Designing a minibinder against a UspA domain

The target is a bacterial UspA domain-containing protein, a member of the universal stress protein family, and the sequence here may be just one domain of it. The binding site combines an exposed strand edge, the hydrophobic surface around it and a helix bearing several charged side chains.

Target sequence: MTILVAYVPRPEGQAALDKGIEIATRRNERLVVVNAGPGGRQEDPSLINGYEAERVEERLSALPIQAEFKQFVRGKSAIEEIEEMVEQLQVSVLIIGLRKRSPVGKLLLGSMAQEILLNVPCPVLAVKAA

Starting minibinder, 71 residues: MSLEELKEEILELFKELERKGFKKDKVLPFIGEEGTMFVNSAENFEIAAEIMNQEVFLKHAKEVIEKAIKQ

The two are predicted to dock like this:
Amino acid sequence: MTILVAYVPRPEGQAALDKGIEIATRRNERLVVVNAGPGGRQEDPSLINGYEAERVEERLSALPIQAEFKQFVRGKSAIEEIEEMVEQLQVSVLIIGLRKRSPVGKLLLGSMAQEILLNVPCPVLAVKAA
Amino acid sequence: MSLEELKEEILELFKELERKGFKKDKVLPFIGEEGTMFVNSAENFEIAAEIMNQEVFLKHAKEVIEKAIKQ
């Protein structure tokens, strides 16, 4: 079983990472953490910098499970990269962060989260910042 | 009823929902202590239930699916 975390450098992204580590460690499952975006014309606030990537990699290397970090900045959206990874890695569950909004049914999800839910063929666990 | 028996019962309910025309573009949210689990098929529910293997979660999921069947 492989657990995939879609990481962004915000409180909800950290919550998704923390939950992914907790679940994967509790179950002794493989963990993959991805940060992705197209790159290019303007800074994407969802992309992490090199220092942040190093901290994530250090945290994962210290875990008692198989864990790795991947970053993709190659002209594809985060959603496109996530869909490809779910298929290629046979991901069992995707963990995403939700911004702090009232969780009233499916319609309170952001447009990106809704698009993930429509296109990703595995269960999705959505977590909020603490 | 054991957690495995409850999970099997819920899987059969989800399959019934699928036979009644539940489509992948409609996800069911299952709210739990660890977060909200979104599922769009019986196969994905089986995986979700393995991860969230808790009575409170499974009972909530059963209620959600039963309501969706009745519509």

At the start, binder T36 and F38 pair their backbones with target A126 and V124. The binder's second helix lies across target P123, and binder E34 reaches toward the charged helix. Substitutions always refer to the binder, and each candidate is compared with the baseline, the best design up to that point. None of these binders has been made or tested, so structures and binding effects alike are predictions.

Candidate 1. What does K24M+F38I do? Loop residue K24 grazes target P121, while F38, on the pairing strand, rests against target L109, L117 and A126. Prediction: a loss. I38 keeps the backbone pairing but packs only against target L117, M24 makes no lasting contact, and binder E50 loses its salt bridge to target R27. Isoleucine probably covers less of the hydrophobic patch than a flat ring does, though K24M may contribute.

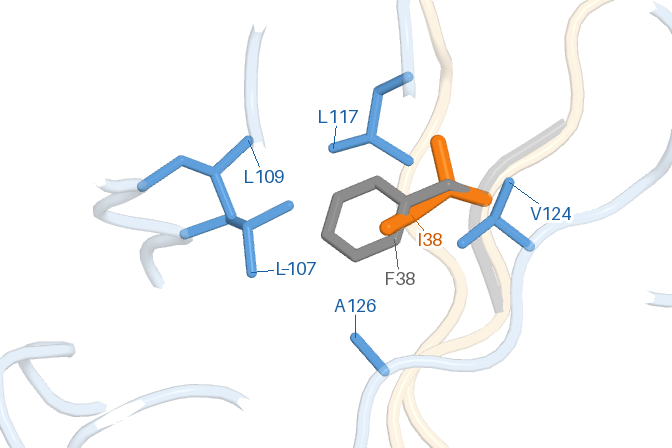
F38I, with the old side chain in gray, the new one in orange and target L107, L109, L117, V124 and A126 in blue. Dashes in these pictures mark polar contacts in a single prediction; the discussion ignores those that don't recur across predictions.

Candidate 2. How does N44E+I47R fare in the second helix? N44 hydrogen-bonds to the backbone of target P121 and touches target C122 and P123, while I47 sits on target S92 and P123. Prediction: weaker binding. E44 keeps the packing without the hydrogen bond, R47 leaves target S92, and the salt bridge from binder E50 goes. Unlike asparagine, glutamate cannot donate a hydrogen bond to a backbone carbonyl, which may explain part of the cost.

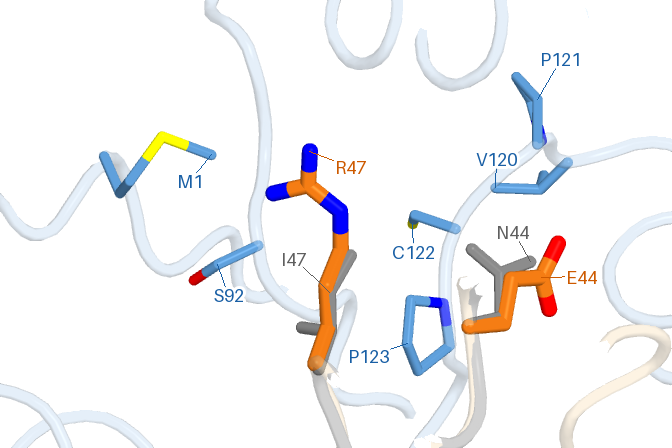
N44E+I47R beside target S92, P121, C122 and P123.

Candidate 3. What comes of V56K+H60N, at third-helix positions with no lasting hold on the target? Prediction: beneficial, and the pair enters the baseline. Neither new residue engages the target, so the contacts do not explain the gain.

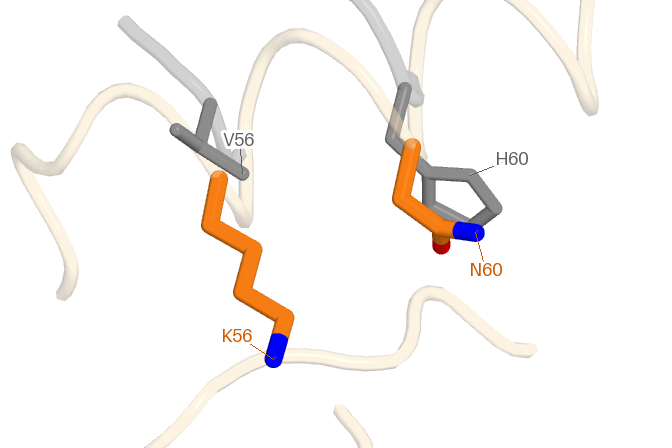
V56K+H60N, with no target residue near enough to show.

Candidate 4. What is the effect of F38I+I51T? F38 lies on target L117 and A126, and I51, in the second helix, lies on target I23 and V93. Prediction: deleterious. I38 gives up target A126, T51 gives up target I23, and binder N44 loses its hydrogen bond. Both new side chains are smaller, and either could leave hydrophobic surface uncovered.

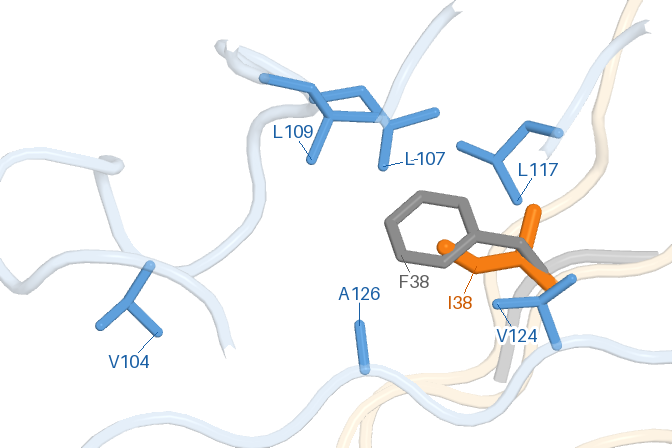
F38I near target L109, L117, V124 and A126.

Candidate 5. Does L3K+N53T matter? L3, in the first helix, and N53, in a loop, make no persistent target contact. Prediction: a gain, and this becomes the baseline. K3 and T53 also stay off the interface. An effect on the binder's own fold or surface is possible, but the contacts offer no reason.

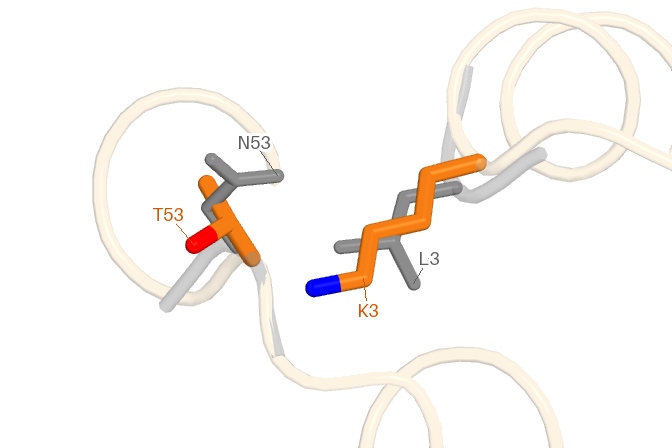
L3K+N53T, with no target residue in range.

Candidate 6. What happens with E34R+E50I? Loop residue E34 forms salt bridges with target K19 and R26, close to the like-charged target E22. E50, in the second helix, hydrogen-bonds through its backbone to target R27. Prediction: strongly damaging. The binder cannot be placed reliably, so its new contacts are unknown. Arginine would bring positive charge up to two positive partners, a plausible cause, although E50I is not tried separately.

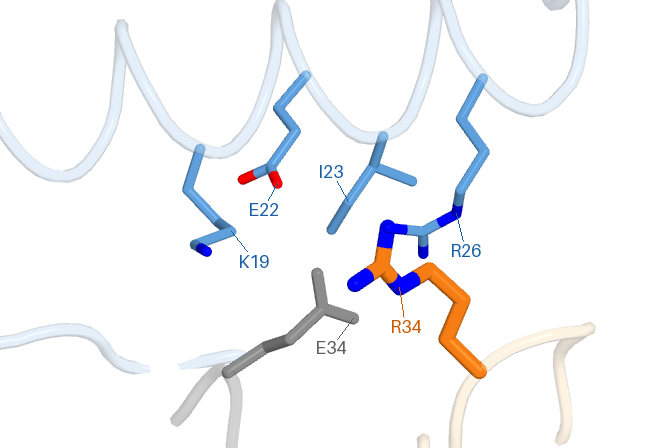
E34R laid onto the earlier design's pose, beside target K19, E22, I23 and R26.

Candidate 7. How about E34I+I47L, which replaces the glutamate bridging target K19 and R26 and the isoleucine on target S92 and P123? Prediction: a poorer binder. I34 packs against target K19, I23 and L125 but cannot form salt bridges. L47 retains only target P123, and binder N44 loses its hydrogen bond. The added hydrophobic contact apparently does not repay these losses.

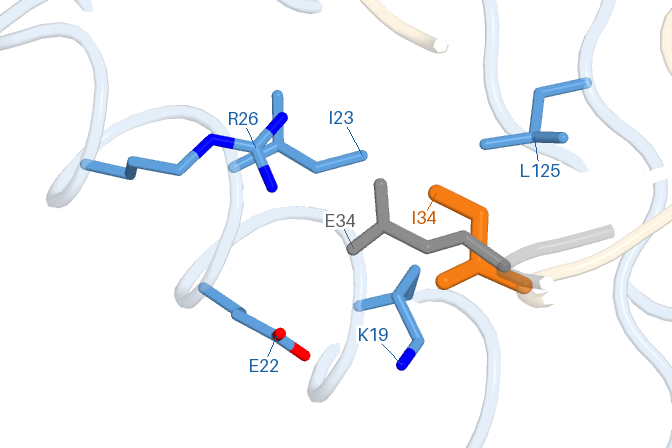
E34I among target K19, E22, I23, R26 and L125.

Candidate 8. Where does D25L+I47R lead? Loop residue D25 brushes target L118, and I47 touches target S92 and P123. Prediction: binding weakens. L25 finds no stable partner. R47 stays on target P123 and hydrogen-bonds to the target P121 backbone, while binder N44 loses its own bond there. The arginine seems to trade one hydrogen bond for another while giving up target S92.

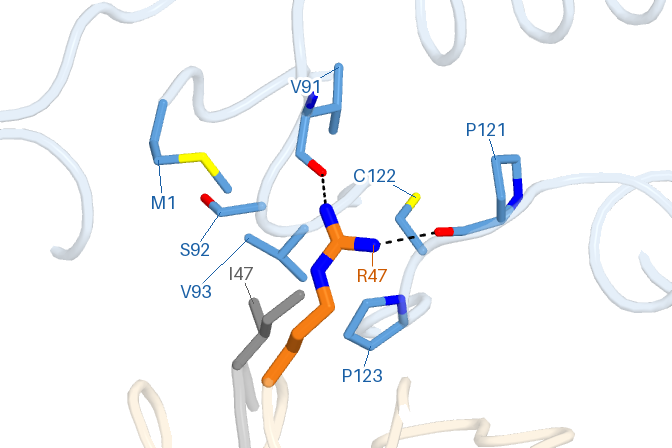
I47R near target S92, V93, P121 and P123.

Candidate 9. What does F38I+I51Y bring? F38 covers target L117 and A126, and in this baseline I51 touches target M1, I23 and V93. Prediction: a loss. Y51 spreads over more surface and hydrogen-bonds to target E29 and S92, but I38 again leaves target A126 and binder N44 loses its hydrogen bond. Every candidate so far with F38I is predicted to be weaker, so the tyrosine's own effect remains open.

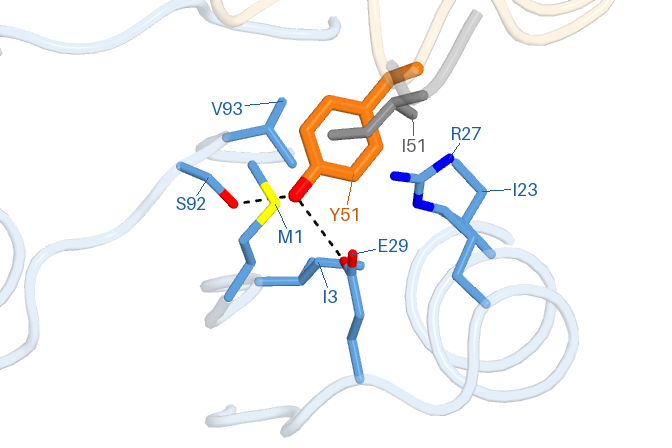
I51Y amid target M1, I3, I23, R27, E29, S92 and V93.

Candidate 10. How does I47E+M52Y compare? I47 rests on target S92 and P123, and loop residue M52 on target L125. Prediction: a large loss. Y52 keeps that contact, but E47 hardly reaches its partners, and binder I51 loses target I23 and its backbone bond to target R26. A carboxylate probably suits the proline surface poorly, and the bulkier tyrosine may also displace its neighbor.

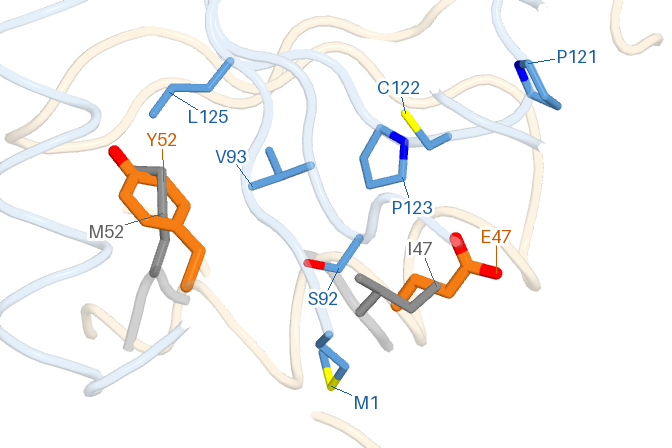
I47E+M52Y with target S92, V93, P123 and L125.

Candidate 11. What about N44E+I47E, where N44 bonds to the target P121 backbone and I47 touches target S92 and P123? Prediction: deleterious. Both glutamates still meet target P123, but the hydrogen bond and the target S92 contact disappear. The same contacts vanish in candidate 2, which suggests that fit and hydrogen bonding matter more here than the sign of the charge.

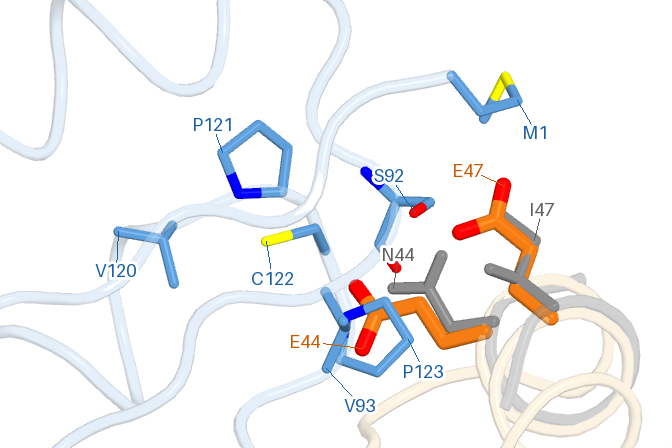
N44E+I47E alongside target S92, P121, C122 and P123.

Candidate 12. What follows from G35W+F38L on the pairing strand? G35 skims target L125 and A126, and F38 lies against target L117 and A126. Prediction: much weaker binding. W35 reaches target L125 and V127, while L38 touches target L109, L117 and V124 but not A126. Binder E34 gains a backbone bond to target K128 and loses its salt bridge to target K19. The bulky tryptophan may shift the adjoining loop, compounding the loss of the phenyl ring.

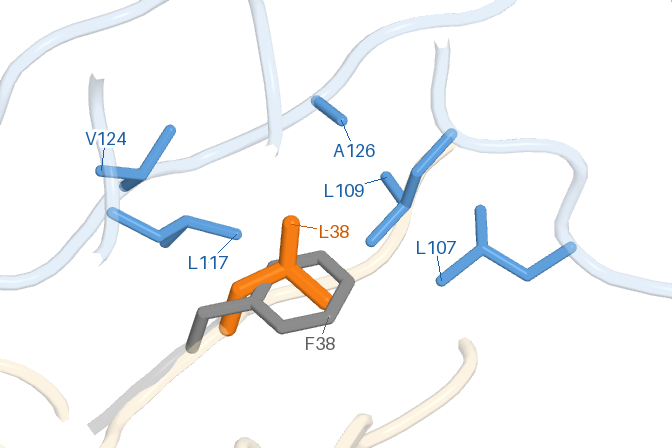
F38L beside target L107, L109, L117, V124 and A126.

Candidate 13. How does the binder respond to D25N+F38K? D25 lightly touches target L118, and F38 covers target L117 and A126. Prediction: highly deleterious. N25 has no lasting contact, and K38 keeps the backbone pairing and target L117 but loses target A126. Placing a charge on this hydrophobic patch is the likelier cause.

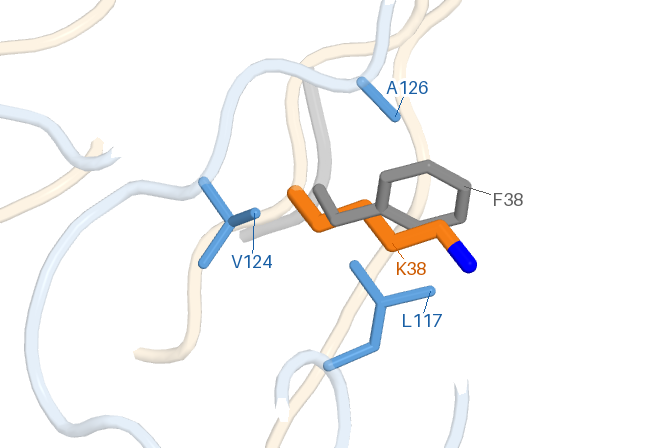
F38K next to target L117, V124 and A126.

Candidate 14. What does V27T+K59N change? Loop residue V27 just reaches target L117, while K59, in the third helix, has no regular target partner. Prediction: advantageous, and both substitutions join the baseline. T27 settles against target L117, binder I51 adds contact with target R27, and N59 stays off the interface. Threonine is shaped like valine but more polar, which may suit the rim of the site, though neither substitution can be credited alone.

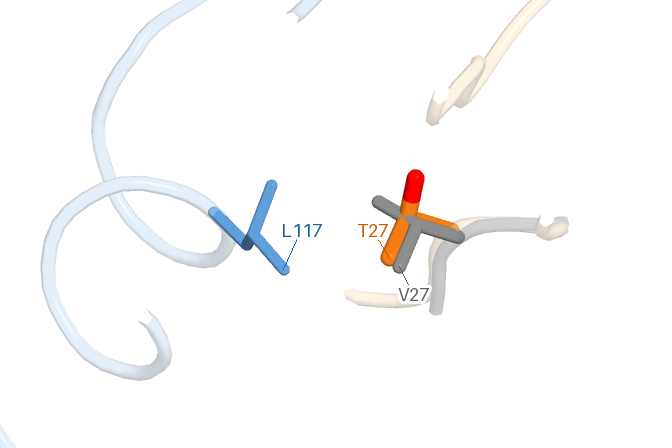
V27T beside target L117.

Candidate 15. What is the result of E34D+N44E? E34 pairs with target K19 and R26, and N44 bonds to the target P121 backbone. Prediction: a far poorer binder. D34 keeps the salt bridges, but E44 lacks the hydrogen bond and binder I51 loses its backbone bond to target R26. The shorter aspartate may strain the fit, though the contacts do not fully explain so large a drop.

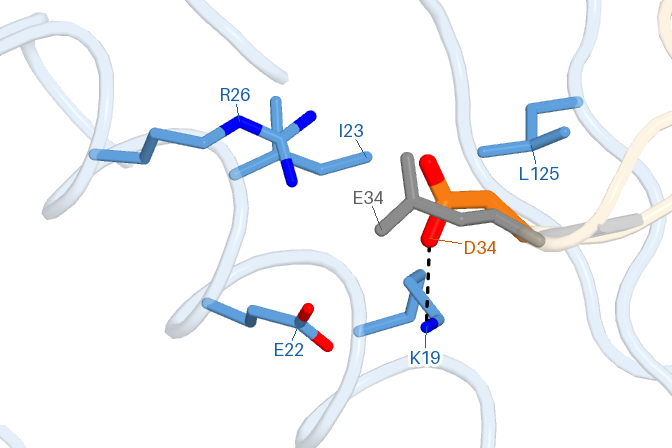
E34D facing target K19, E22, I23, R26 and L125.

Candidate 16. How does M37W+F38Y play out on the strand? M37 lies on target P123 and L125, and F38 on target L109, L117 and A126. Prediction: severely damaging. W37 adds target V93, Y38 loses target L109, and binder A48 comes off target P123. Tryptophan may wedge the second helix away, and the tyrosine hydroxyl may sit badly among leucines.

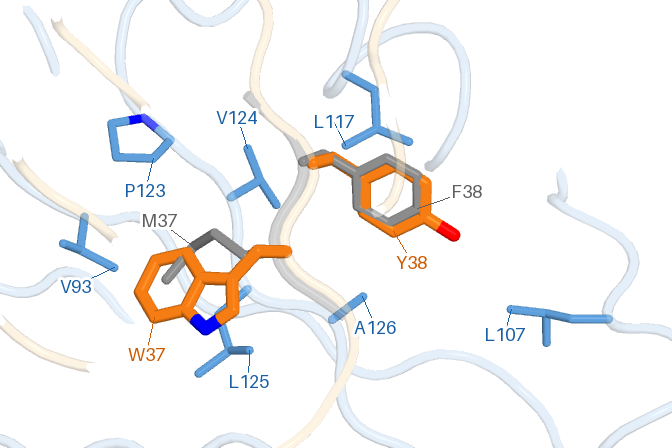
M37W+F38Y with target V93, L117, P123, L125 and A126.

Candidate 17. What of T27F+E34L, at loop positions where T27 touches target L117 and E34 bridges target K19 and R26? Prediction: a large loss. No reliable bound arrangement emerges, so new contacts cannot be read. Leucine cannot supply the charge pairing, and phenylalanine may be too large for the rim.

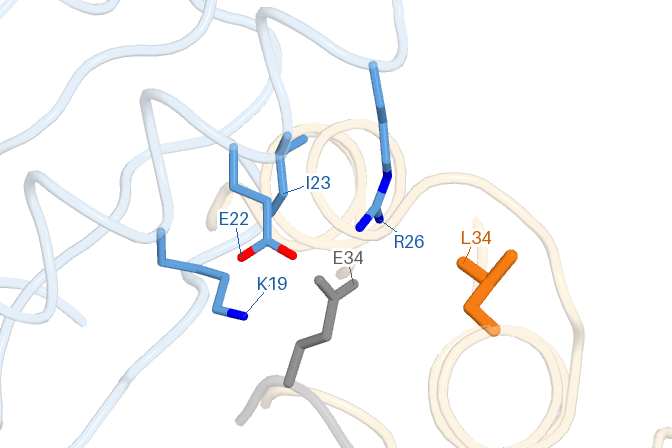
E34L superimposed on the earlier design's pose, near target K19, E22, I23 and R26.

Candidate 18. Does K62R+V64T make a difference, at third-helix positions without sustained target contact? Prediction: roughly neutral, and the baseline stands. The new residues also stay clear of the target, which is consistent with their being tolerated.

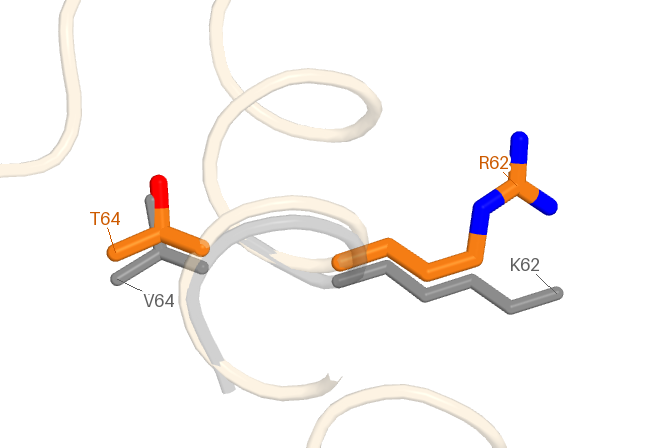
K62R+V64T, with no target residue close enough to appear.

The best design is candidate 14, which carries L3K+V27T+N53T+V56K+K59N+H60N relative to the start. It is a far better predicted binder than the starting design, with a confidently modelled interface. Of its substituted residues, only T27 packs against the target, so contacts leave much of the improvement unexplained.

Final sequence: MSKEELKEEILELFKELERKGFKKDKTLPFIGEEGTMFVNSAENFEIAAEIMTQEKFLNNAKEVIEKAIKQ

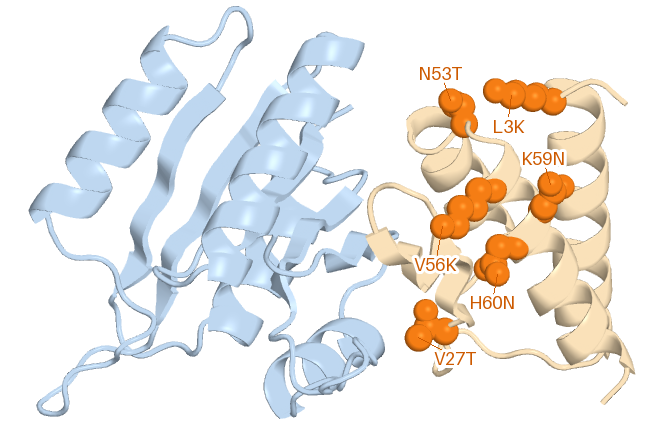
The final complex, with the target in pale blue, the binder in pale orange and side chains that differ from the start as orange spheres.

What does this target want from a binder? Substitutions come in pairs here, so lessons about single positions are inferences. The predictions favor a strand that pairs with target V124 and A126, with phenylalanine at binder position 38 covering target L109, L117 and A126 and a flexible methionine at 37 beside it. They favor glutamate at binder position 34, facing target K19 and R26. Along the binder's second helix they favor asparagine at 44 to bond with the target P121 backbone, isoleucine at 47 on target S92 and P123, and a hydrophobic side chain such as isoleucine at 51 against target I23 and V93.

The predictions argue against removing or reversing the charge at binder position 34, placing a charge at 38, 44 or 47, replacing the phenyl ring at 38, and crowding the strand with tryptophan. The predicted gains come from keeping this core intact while placing polar residues at its rim and away from the interface.